Biochemist: The target is a DUF3861 family protein from Gammaproteobacteria: MAKHNQYRVIVEQISDDNQAIKALSFEYEDREDLFKTIEAIGDHSEIDKGQAPRLTLALRLLGPMMMAERKHELFKDFIPHFKTFMQNLKSKVKSAKPAS

The starting antibody Fv, with heavy (HC) and light (LC) chains each numbered sequentially, is: VH: EVQLVESGGGLVQPGGSLRLSCAASGFDFIFYTMNWVRQAPGKGLEWVGEIKSELHSYTTHYAESVKGRFTISRDDSKNSLYLQMNSLKTEDTAVYYCARNGAKLWINGKPQKNTDPWGQGTTVTVSS VL: DIVMTQTPLSLSVTPGQPASISCKSSQSLLYGDDDTILNWVLQKPGQSPQRLIYEASIRDSGVPDRFSGSGSGTDFTLKISRVEAEDVGVYYCMQSLKRLTFGQGTKLEIK

Structural biologist: All structures and binding effects here are inferred by computation, not measured.

Biochemist: What does HC L105I do?

Structural biologist: Predicted affinity is essentially unchanged, so the parent sequence stays. Both isomers rest against target A23, and the loss of a hydrogen bond from HC K52 to the target's D17 backbone has no evident cost.

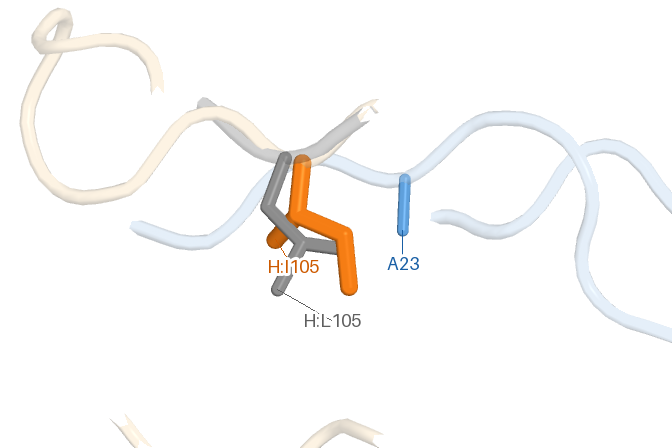
HC L105I beside target A23, with the old side chain gray, the new one orange and the target blue. These views use one predicted model apiece and draw its polar contacts as dashes; only those that persist from model to model count as bonds in the text.

Biochemist: And LC Y31F?

Structural biologist: Predicted affinity increases, and this mutant becomes the parent sequence. Without its hydroxyl, the CDR-L1 ring keeps target Q13, S15 and I21 and also reaches I14, perhaps by seating more closely. New hydrogen bonds join HC T33 and E50 to target Q19, and the LC L97 backbone to target S15.

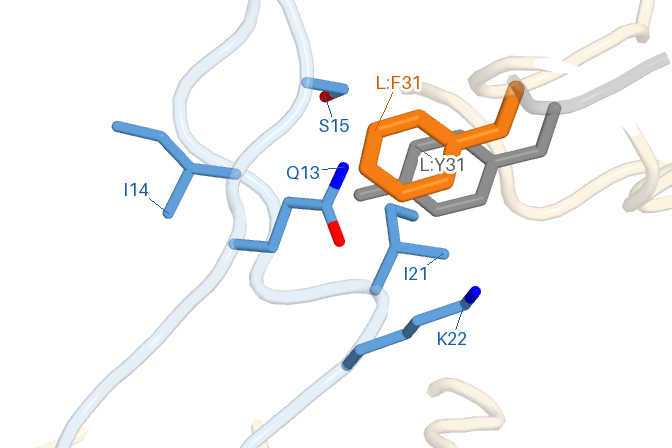
LC Y31F with target Q13, I14, S15 and I21.

Biochemist: What about HC N101G, in CDR-H3?

Structural biologist: It ties with the parent sequence and is not kept. Glycine gives up asparagine's hydrogen bond to target Q19, which suggests that bond is dispensable.

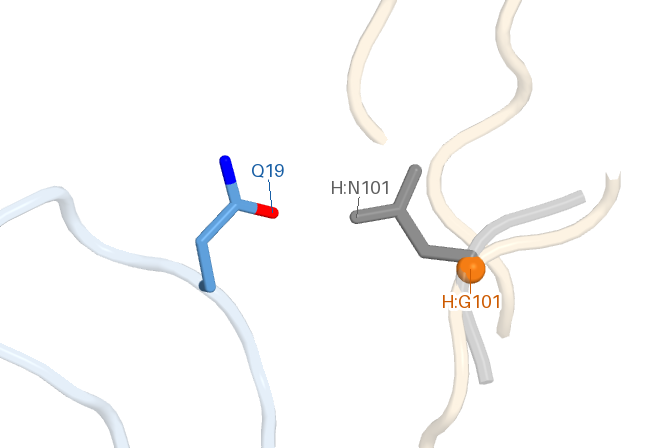
HC N101G near target Q19.

Biochemist: How does LC F31V fare?

Structural biologist: Predicted affinity is lower. Valine retains target I21 but loses Q13, I14 and S15. Although hydrophobic, it seems too short to cover the same surface.

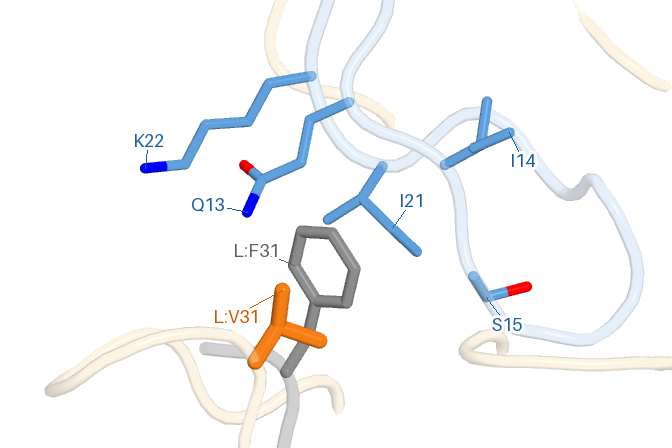
LC F31V with target Q13, I14, S15 and I21.

Biochemist: And LC F31G?

Structural biologist: The modelled interface deteriorates, so phenylalanine stays. Glycine only grazes target I21, and a new salt bridge between LC D33 and target K22 apparently cannot make up for the missing ring.

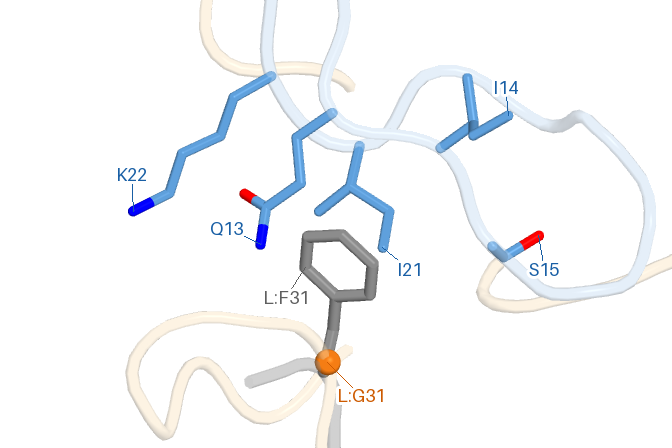
LC F31G with target Q13, I14, S15 and I21.

Biochemist: What happens with HC E50S, in CDR-H2?

Structural biologist: Predicted affinity holds steady, and the mutation is set aside. The shorter serine loses glutamate's hydrogen bond to target Q19, and the one from HC T33 goes too. Such bonds may add little because water can substitute for them.

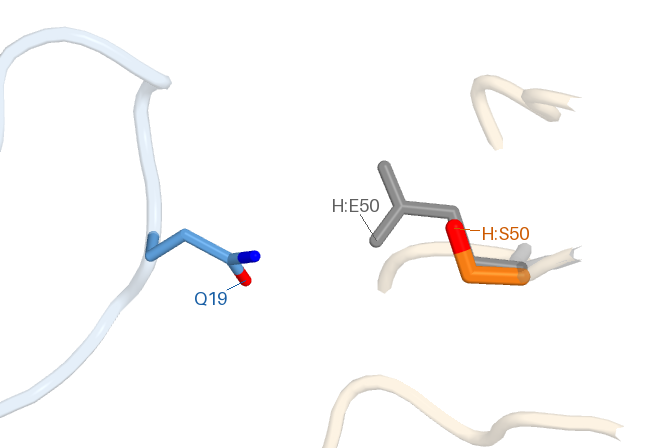
HC E50S near target Q19.

Biochemist: What about LC L97Y, in CDR-L3?

Structural biologist: It is equivalent by the score, so leucine remains. Both residues lie against target S15 and hydrogen-bond to it through their backbone. A salt bridge appears between LC R99 and target D17, without evident benefit.

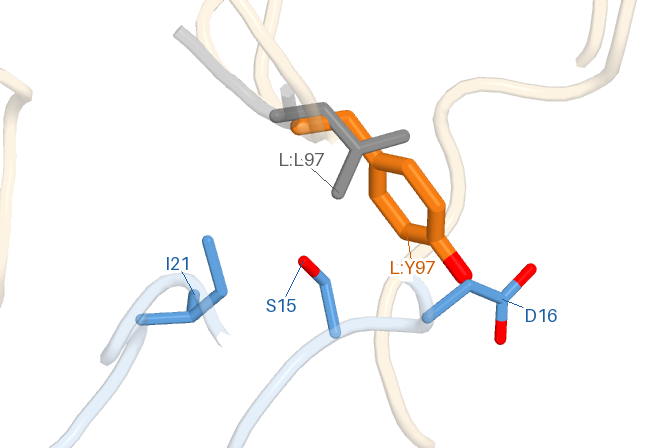
LC L97Y with target S15, D16 and I21.

Biochemist: And next door, LC K98Y?

Structural biologist: Predicted affinity hardly moves, and lysine stays. Tyrosine leans on target D17 just as lysine does, so this contact seems not to need a positive charge.

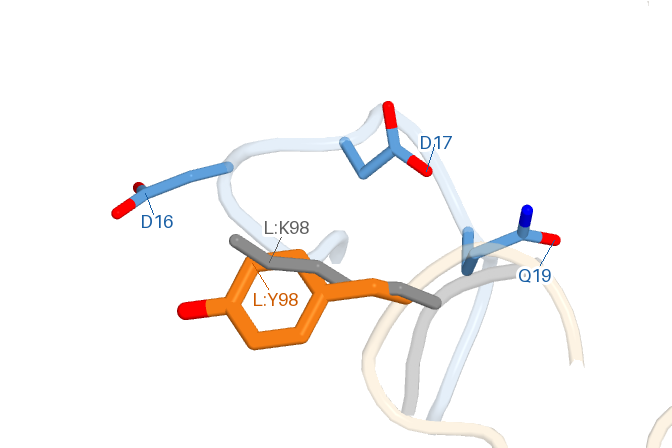
LC K98Y with target D16, D17 and Q19.

Biochemist: What does HC I107E do in CDR-H3?

Structural biologist: The modelled interface is no better or worse, and the parent sequence stands. Either side chain merely brushes target S25, probably leaving the added charge little to act on.

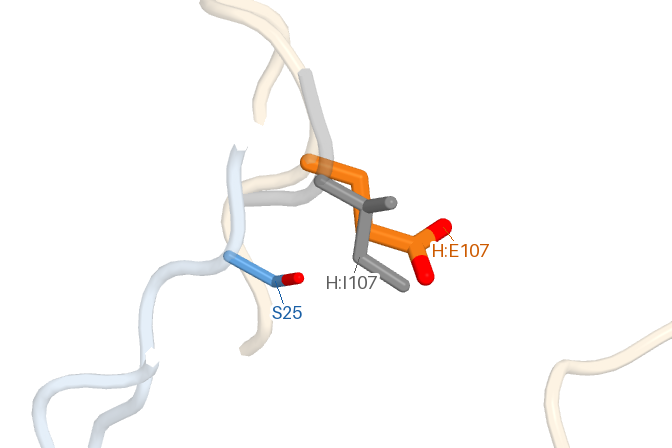
HC I107E near target S25.

Biochemist: How about HC I30V, in CDR-H1?

Structural biologist: This mutant is level by the score and is not adopted. Neither residue contacts the target consistently. Elsewhere, HC T33 settles against target Q19, while HC K52 loses a hydrogen bond to the target's N18 backbone.

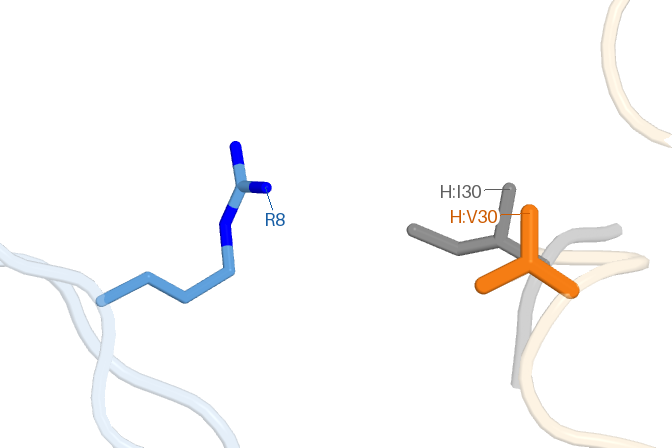
HC I30V with target R8.

Biochemist: And HC N108D, in CDR-H3?

Structural biologist: Predicted affinity is similar, so asparagine stays. Aspartate keeps the main-chain pairing with target S25 but loses the hydrogen bond to the target's E27 backbone, possibly because its side chain cannot donate one. HC W106 gains contact with target K22.

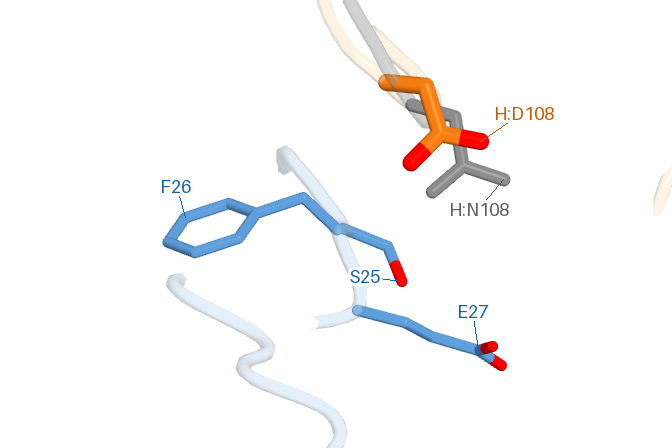
HC N108D with target S25, F26 and E27.

Biochemist: What comes of HC I107K?

Structural biologist: There is no clear change in predicted affinity, and isoleucine remains. Lysine likewise only skims target S25. With hydrophobic, acidic and basic residues faring alike, this side chain appears to matter little.

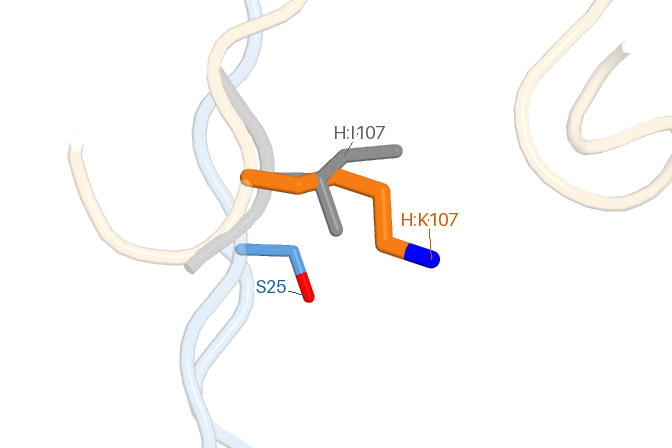
HC I107K near target S25.

Biochemist: And HC N108M?

Structural biologist: It matches the parent sequence by the score and is not carried forward. Methionine trades the hydrogen bond to the target's E27 backbone for packing against F26 and E27. All three residues tried here pair with the main chain of target S25, which may be what counts.

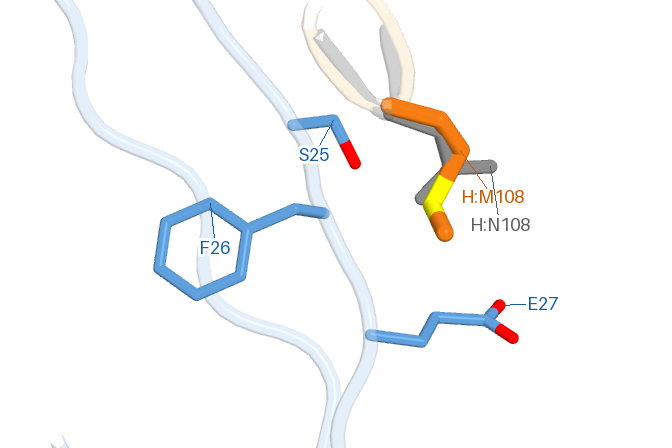
HC N108M with target S25, F26 and E27.

Biochemist: How does LC L97H fare?

Structural biologist: Predicted affinity decreases, so leucine is retained. Histidine makes only glancing contact with target S15, Q19 and I21, losing the snug fit and backbone hydrogen bond at S15 that leucine and tyrosine share. Bonds from HC K52 to the target's N18 backbone and HC N101 to target Q19 also vanish. Since tyrosine fits, bulk alone is an unlikely cause.

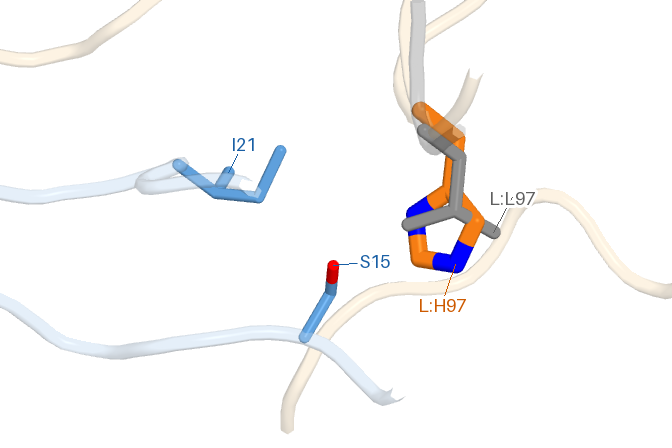
LC L97H with target S15 and I21.

Biochemist: What about LC I37H, in CDR-L1?

Structural biologist: It is inferior by the score and is dropped. Isoleucine sits against target I21, a hydrophobic partner that may suit polar histidine poorly. However, the mutant cannot be placed reliably on the target, so no contacts confirm this.

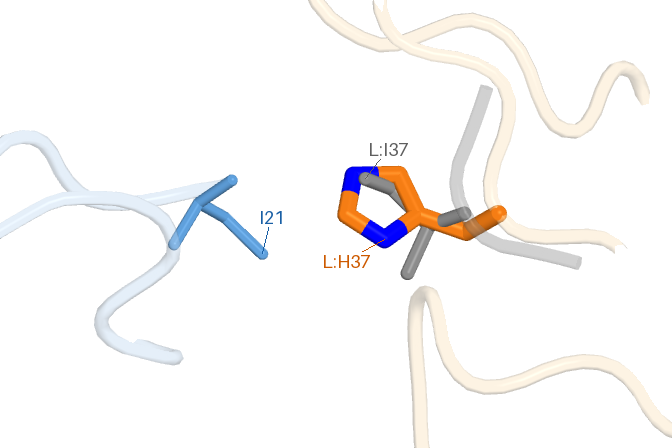
LC I37H with target I21.

Biochemist: What does HC F31M do, in CDR-H1?

Structural biologist: The modelled interface improves, giving a new parent sequence. Phenylalanine contacts target I10 and S25, whereas methionine keeps only I10. HC W106 gains contact with target K22, but that also happens in mutants that do not improve. A flexible chain may fit better here, though the contacts do not explain the gain.

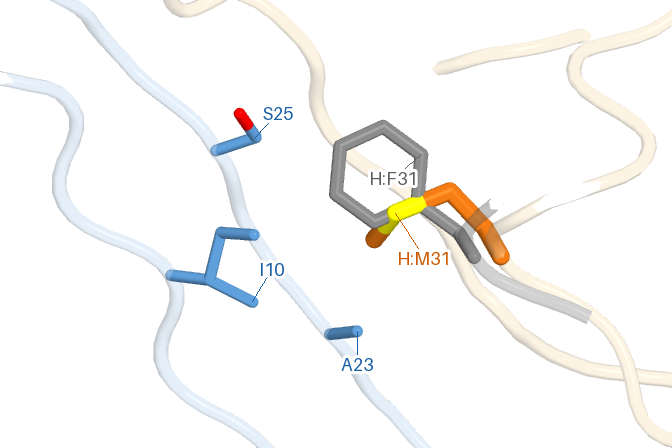
HC F31M with target I10, A23 and S25.

Biochemist: And HC A103L, in CDR-H3?

Structural biologist: Predicted affinity is higher, and the mutation is kept. Alanine scarcely reaches target A20 and I21, while leucine nestles against A20, I21, K22 and A23. It probably buries surface that alanine leaves open, although HC W106 loses its contact with target K22.

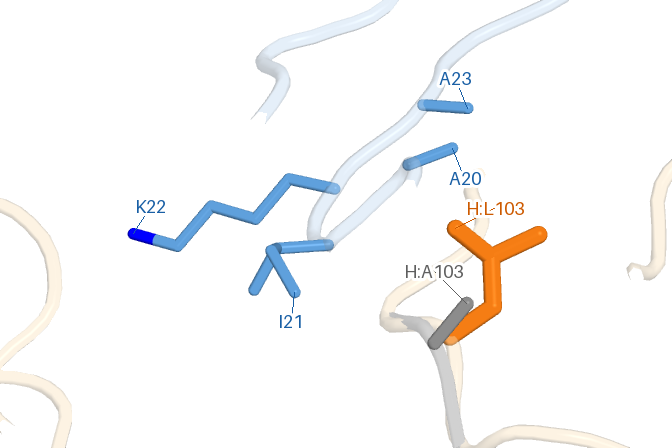
HC A103L with target A20, I21, K22 and A23.

Biochemist: Which design comes out best overall?

Structural biologist: The one combining LC Y31F, HC F31M and HC A103L. It is far superior to the start by the score, and its interface is predicted with moderate confidence. Its sequence is: VH: EVQLVESGGGLVQPGGSLRLSCAASGFDFIMYTMNWVRQAPGKGLEWVGEIKSELHSYTTHYAESVKGRFTISRDDSKNSLYLQMNSLKTEDTAVYYCARNGLKLWINGKPQKNTDPWGQGTTVTVSS VL: DIVMTQTPLSLSVTPGQPASISCKSSQSLLFGDDDTILNWVLQKPGQSPQRLIYEASIRDSGVPDRFSGSGSGTDFTLKISRVEAEDVGVYYCMQSLKRLTFGQGTKLEIK

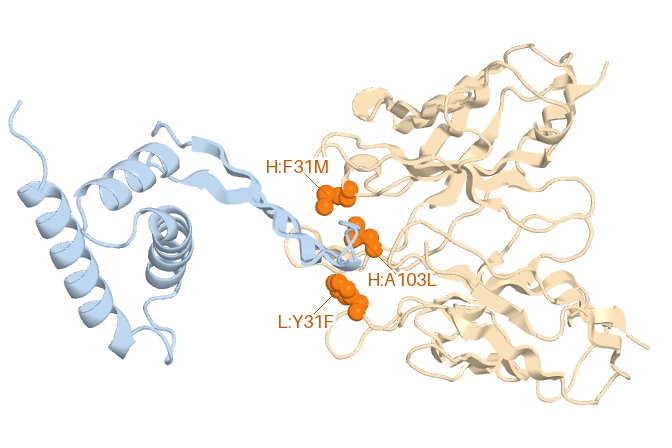
The final complex, with the target pale blue, the binder pale orange and side chains that differ from the start as orange spheres.

Biochemist: So what does this target want from a binder?

Structural biologist: The predictions favor backbone pairing surrounded by hydrophobic packing. HC K104, W106 and N108 form main-chain hydrogen bonds along the target strand at I21, A23 and S25. Beside them, leucine is preferred to alanine at HC 103, and methionine to phenylalanine at HC 31, against target I10.

On the light chain, they favor phenylalanine at LC 31 to cover target Q13 through S15 and I21, isoleucine at LC 37 against target I21, and leucine or tyrosine at LC 97 to preserve the backbone bond to target S15.

Polar contacts appear more forgiving where tested: removing hydrogen bonds to target Q19 or adding charge at HC 107 changes little. Others, such as HC H56 with target E12 and LC D35 with target K22, are present but untested. The changes to avoid, by these predictions, are small side chains at LC 31 and histidine at LC 37 or LC 97.